Interviewer: The target is a PilZ domain-containing protein from Thiotrichaceae: MENEYPPRPPRKELLFYLNILDEKTHEPLGHLVNLSNEGMMIIITDKLSAFQKGQVKNVSLQLPDFDEFTKKFINLQVEIRWMKPDINPTLYRIGCYFVEINSDDLPIIKQVQDVLGF

The starting nanobody, numbered sequentially like the target, is: QVQLQESGGGTVQPGGSLKLSCSAAPETSFRITAMGWFRQAPGQEREFVAGIFVNINRAYYADSVKGRFTISRDNAMNAVYLQMNSVKAEDTAVYYCAALAFDPDDSENVLEEYWGQGTQVTVSS

Predicted starting complex, target first:
Amino acid sequence: MENEYPPRPPRKELLFYLNILDEKTHEPLGHLVNLSNEGMMIIITDKLSAFQKGQVKNVSLQLPDFDEFTKKFINLQVEIRWMKPDINPTLYRIGCYFVEINSDDLPIIKQVQDVLGF
Amino acid sequence: QVQLQESGGGTVQPGGSLKLSCSAAPETSFRITAMGWFRQAPGQEREFVAGIFVNINRAYYADSVKGRFTISRDNAMNAVYLQMNSVKAEDTAVYYCAALAFDPDDSENVLEEYWGQGTQVTVSS
């Protein structure tokens, strides 16, 4: 009998989570697990080598597909502050701060916090 | 931690109805942000069925079940229900309750997913 962590649906079809994408390529990087006005925490399943402490990355945060969100995503520049393994050894937690945030996007970040209960 | 317990699974004829229940038992400080239902048929990947974001009380559905299934929540009981109407053979699956929750008192404050053990729904033709 295999000892496995609980099975999860594929990330791009998880409607509970909001995806984090590479801003340029739109490749999925991970999904959002915490959000504040100052930064976010994400979970990644692979491509840990694409992340380095101190790195500045341009990413896109997927927005909920609700009428009150007129955009599908917002673009954010973040600095990677720390990385550590999750309890599930196939996953890593990435903590990052916003380097710069468009003033038009701050209300949207607050809306996302409200949807998720942050 | 959040413990989830499903009930209500069983056998139903095509075109019939069935109601699934899921109760959540979060530890005192945990905040549930979303609850919902996923399903998995043999040899298939687990797929989303329906969910609700608790804080804004917003339900949402997979295209394959829109108009036939309704998710609802009992705020007082930390419970969600899936009313399945006009069921089809392709609805046969193990149905899993899922929740997203975090502990606002934990310094890391990470959204985590919690899963029930599943309840079998069989649409017999």

Designer: All structures and binding effects here are computed, and would need experiments to confirm them.

Interviewer: In the binder's CDR3, L111 touches target V33 and F118, while E112 sits near the target's like-charged D86. What is the net effect of L111->F + E112->D?

Designer: A net loss in predicted binding. F111 keeps leucine's contacts and adds target Y17, and D112 forms a salt bridge with target R8, so the contacts don't explain the loss.

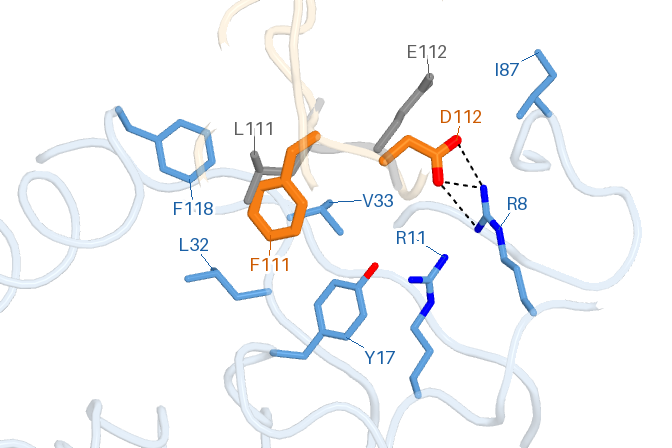
L111->F + E112->D, with old side chains gray, new ones orange, and target residues including R8, Y17 and V33 blue. Only one of the repeated predictions is pictured each time, with dashes for its possible hydrogen bonds; the text follows the consensus of the predictions, so the two can differ.

Interviewer: Binder E108, also in CDR3, forms salt bridges with target K84 and R93. Does E108->L + L111->N disrupt association?

Designer: Yes, modelled association weakens. L108 makes a backbone hydrogen bond to target N34 but loses both bridges. N111 retains a backbone bond to target V33 without packing against it. Either loss could matter.

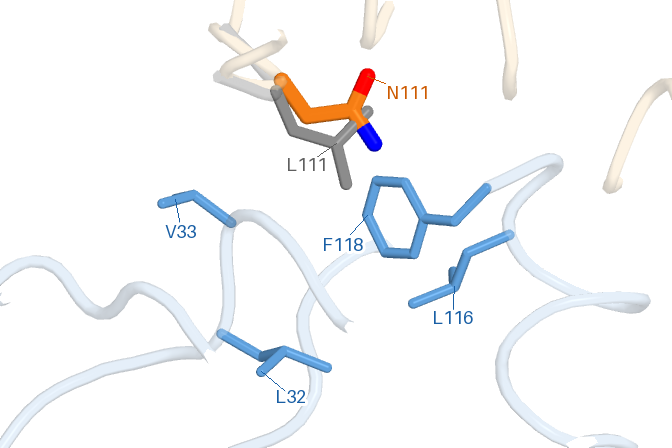
L111->N beside target V33 and F118.

Interviewer: N55 in CDR2 hydrogen-bonds to the backbone of target D114 and touches G117. Does binding get worse or better with N55->Y + L111->Y?

Designer: Much worse, the prediction says, with no reliable placement of the binder. The rings may be too bulky, though I can't blame either alone.

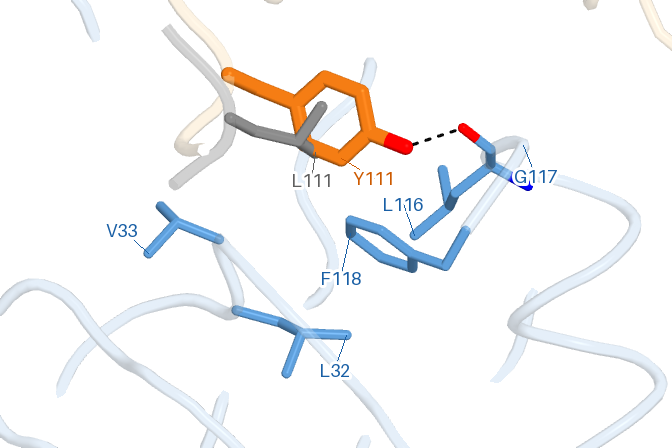
L111->Y near target V33, L116 and F118.

Interviewer: M35 in CDR1 grazes target F16, and V110 in CDR3 rests against target V33, M41 and R93. Is M35->L + V110->W a stronger binder?

Designer: No, it's expected to bind about as well. Both positions keep their partners, which suggests that 110 has room for a large ring but little use for it.

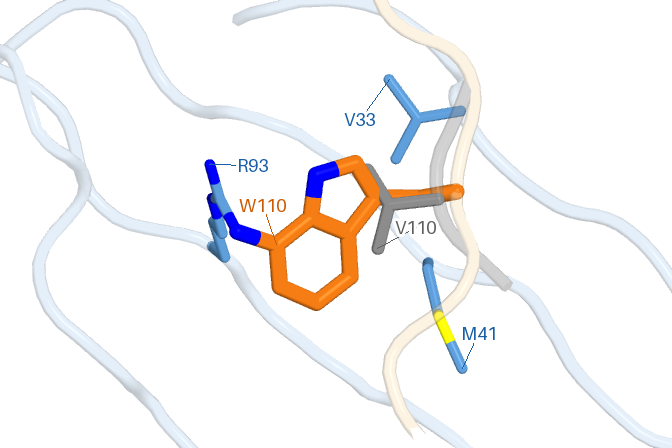
V110->W with target V33, M41 and R93.

Interviewer: In CDR3, F102 touches target F118, and E113 touches target R8 and Y17. Is F102->Y + E113->G an improvement or a regression?

Designer: Neither; predicted binding is on par. Y102 adds a hydrogen bond to the target's G117 backbone, and G113 trades its packing for a backbone bond to target Y17. Gains and losses may cancel.

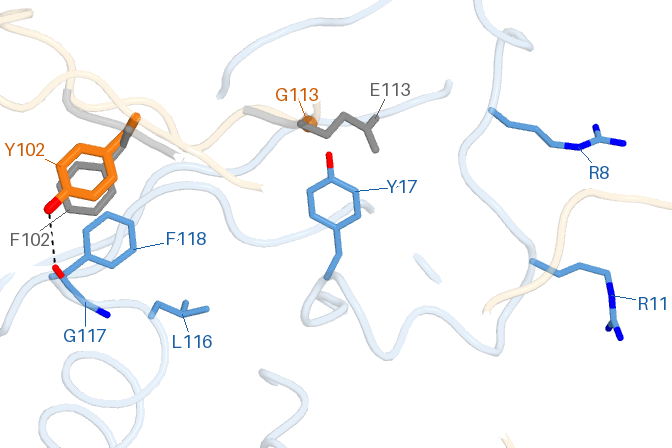
F102->Y + E113->G among target R8, Y17, G117 and F118.

Interviewer: L100 in CDR3 lies against target F16 and Y17. How's binding affected by L100->I + E112->I?

Designer: It isn't, really, in the model. I100 meets the same rings, and I112 skims target Y17 and I87. The repulsion with target D86 disappears, so perhaps it costs little.

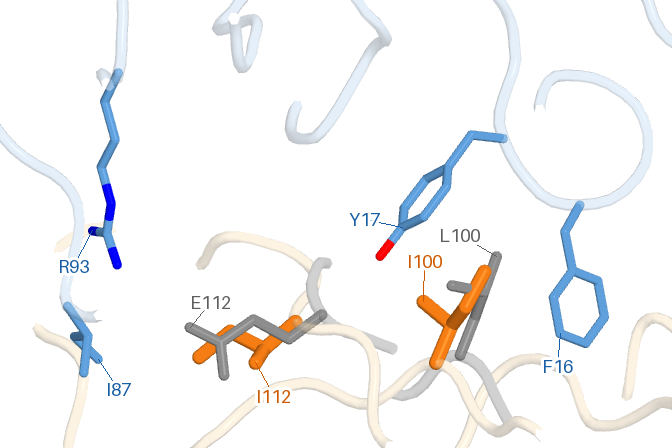
L100->I + E112->I near target F16, Y17 and I87.

Interviewer: R31 in CDR1 hydrogen-bonds to the target's G117 backbone. What is the net effect of R31->H + V110->M?

Designer: No net effect is predicted. H31 has no lasting contact, while M110 adds target I43 and binder E45 gains a salt bridge with target K12, possibly compensating.

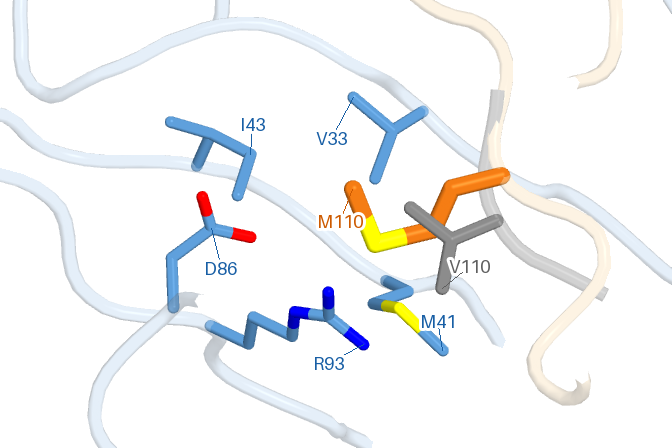
V110->M with target V33, M41, I43 and R93.

Interviewer: Does R31->N + L111->I, at the contacts with target G117, V33 and F118, disrupt association?

Designer: No, computed association is about the same. N31 loses the hydrogen bond, while I111 keeps leucine's partners and adds target L116. A similarly sized aliphatic side chain seems to fit.

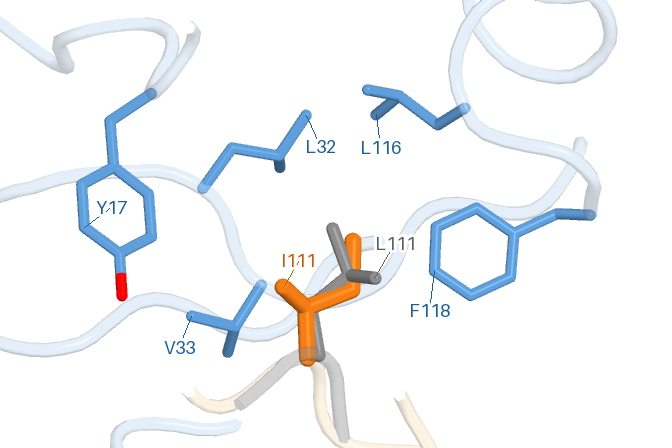
L111->I beside target V33, L116 and F118.

Interviewer: In CDR1, T28 has no persistent target contact, and T33 only brushes target L116. Is binding worse or better with T28->R + T33->V?

Designer: Most likely neither, by the prediction. R28 stays unengaged, V33 settles against target L116, and binder D106 pairs with target R93. Packing lost at binder F48, N55 and I56 may offset that.

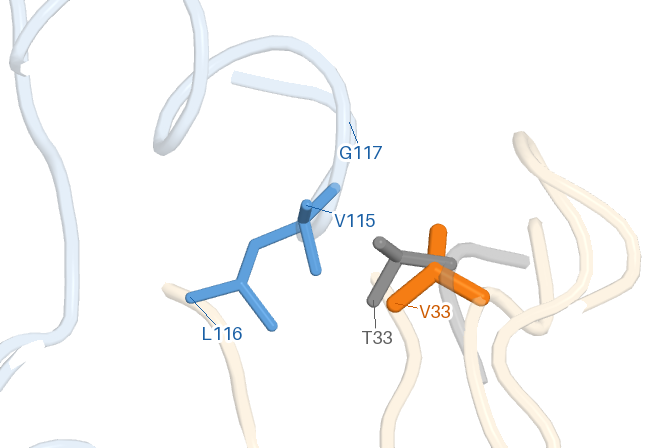
T33->V near target V115, L116 and G117.

Interviewer: Binder N55 meets target D114 and G117, and binder L100 meets target F16 and Y17. Is the N55->T + L100->Y mutant stronger?

Designer: No, its predicted binding is similar. T55 bonds to the target backbone at V115 instead, and Y100 keeps both rings while bonding to target L32's backbone. Both apparently preserve the old roles.

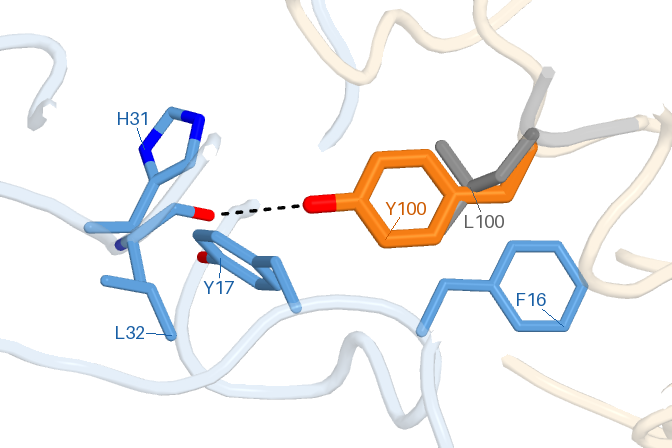
L100->Y with target F16, Y17 and L32.

Interviewer: G36 in CDR1 just reaches target F16. Is G36->D + L111->S an improvement or a regression over the current lead, still the starting design?

Designer: A large predicted regression, with no dependable bound structure. A charge beside target F16 could be costly, as could losing leucine's hydrophobic surface.

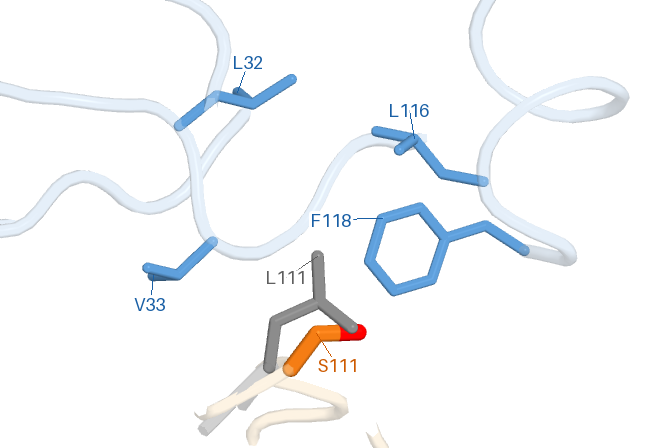
L111->S laid onto the earlier design's pose, near target V33 and F118.

Interviewer: F53 in CDR2 sits against target F66, V115 and L116, while N109 in CDR3 skims target V33, N34 and F118. How's binding affected by F53->W + N109->R?

Designer: Positively, in the model, and this becomes the current lead. W53 additionally reaches target L18, R109 remains peripheral, and binder N55 shifts its bond from target D114's backbone to V115's. The larger ring may fill this hydrophobic patch better, but neither swap is tested alone.

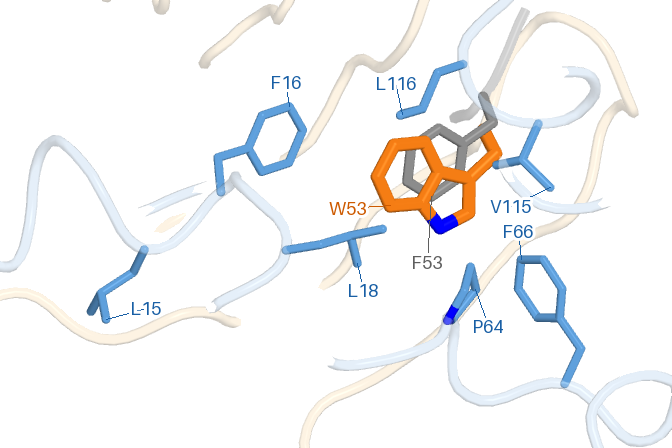
F53->W among target L18, F66, V115 and L116.

Interviewer: On that new lead, what is the net effect of G36->S + L100->A, at two positions facing target F16?

Designer: A large net loss in computed binding. S36 now presses against F16, but A100 lets go of target F16 and Y17, and binder F38 loses F16 too. Alanine may be too short, though serine could contribute.

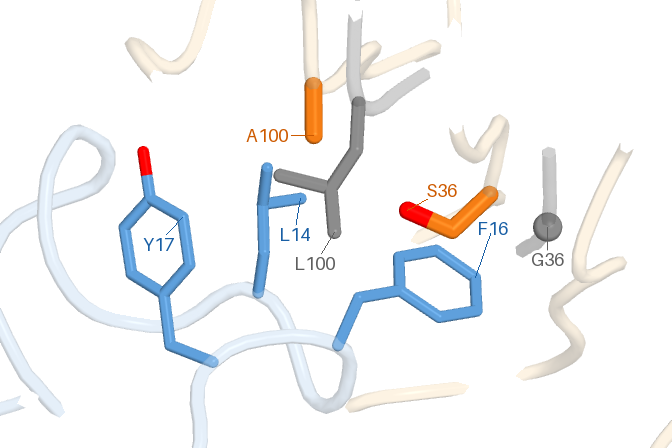
G36->S + L100->A near target L14, F16 and Y17.

Interviewer: Binder W53 covers the patch around target F66. Does W53->G + L100->I disrupt association?

Designer: Yes, severely in the prediction, leaving the binding arrangement uncertain. Since an earlier mutant tolerates I100, I suspect the missing ring at 53.

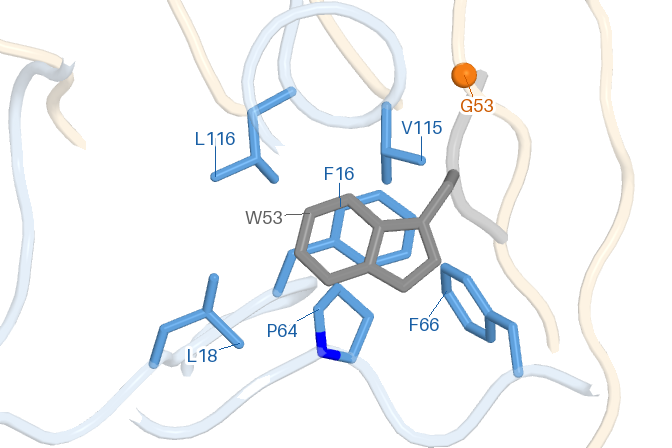
W53->G with target L18, F66, V115 and L116.

Interviewer: In the current lead, T33 touches target L116, and F102 touches target G117 and F118. Does binding get worse or better with T33->E + F102->S?

Designer: Far worse, as modelled. E33 only grazes target L116 and G117, and S102 disengages, although binder R109 gains hydrogen bonds. Lost aromatic packing and a charge beside a hydrophobic residue are both plausible causes.

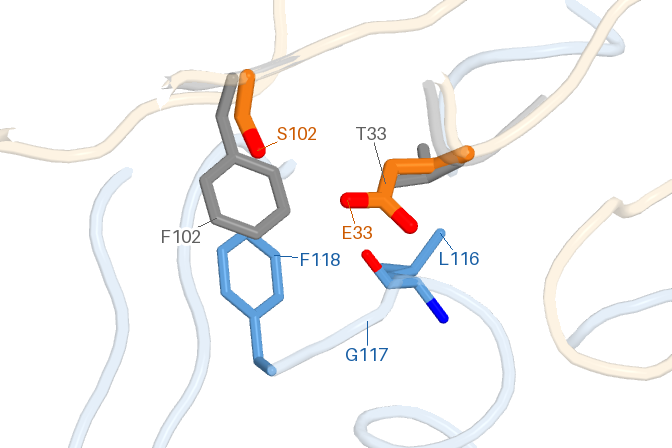
T33->E + F102->S beside target L116, G117 and F118.

Interviewer: A34 in CDR1 shares target F16 with binder L100. Is A34->V + L100->P a stronger binder?

Designer: No, it's predicted to be far weaker, without a trustworthy model of the complex. Valine might crowd F16, or proline might distort CDR3.

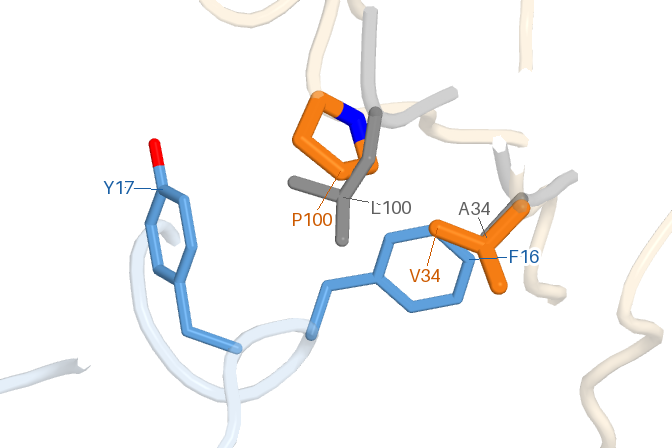
A34->V + L100->P laid onto the earlier design's pose, beside target F16 and Y17.

Interviewer: Binder T33 and W53 both touch target L116, and W53 also meets target L18, F66 and V115. Is T33->S + W53->Y an improvement or a regression?

Designer: A large predicted improvement, making this the current lead. S33 hydrogen-bonds to target L116's backbone, and Y53 keeps the patch except L18. Binder N55 leaves target V115, bonds to both the backbone and side chain of D114, and touches G117 again. The smaller pair may let the binder settle closer to the target's C-terminal stretch, though their contributions can't be separated.

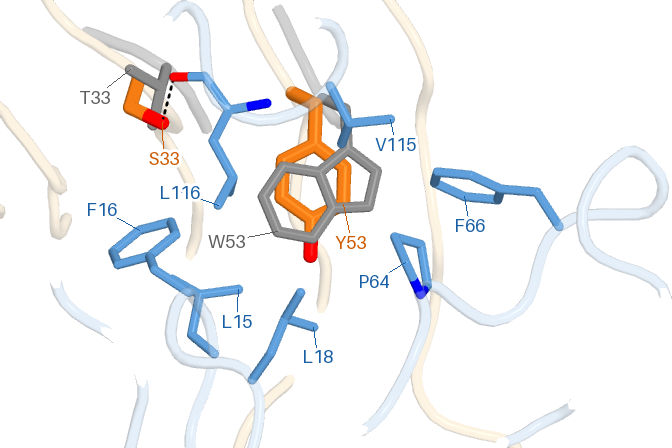
T33->S + W53->Y among target F66, V115 and L116.

Interviewer: Which design is best overall?

Designer: That one, with far better predicted binding than the start. It carries T33->S + F53->Y + N109->R: QVQLQESGGGTVQPGGSLKLSCSAAPETSFRISAMGWFRQAPGQEREFVAGIYVNINRAYYADSVKGRFTISRDNAMNAVYLQMNSVKAEDTAVYYCAALAFDPDDSERVLEEYWGQGTQVTVSS

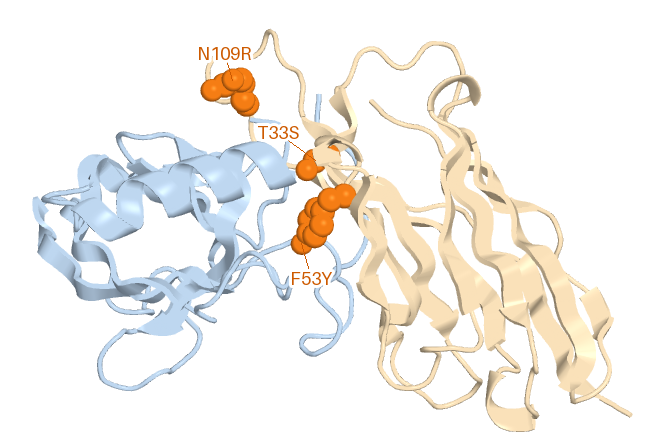
The final complex, with the target pale blue, the binder pale orange and side chains that differ from the start as orange spheres.

Interviewer: What does this target want from a binder?

Designer: The predictions favor hydrophobic packing edged with hydrogen bonds. That means an aromatic at binder 53 for target F66, V115 and L116; leucine, isoleucine or tyrosine at 100 for target F16 and Y17; an aromatic at 102 for target F118; and leucine or isoleucine at 111 for target V33. Position 110 accepts various hydrophobic side chains.

The best design also uses small polar residues at 33 and 55 to bond with the target's C-terminal backbone, and keeps salt bridges from binder E108 to target K84 and R93, and from binder R58 to target E68.

Because the swaps come in pairs, the warnings are inferences. The predictions disfavor stripping side chains down at 53, 100 or 102, proline at 100, acids at 33 or 36, and aromatic or polar residues at 111.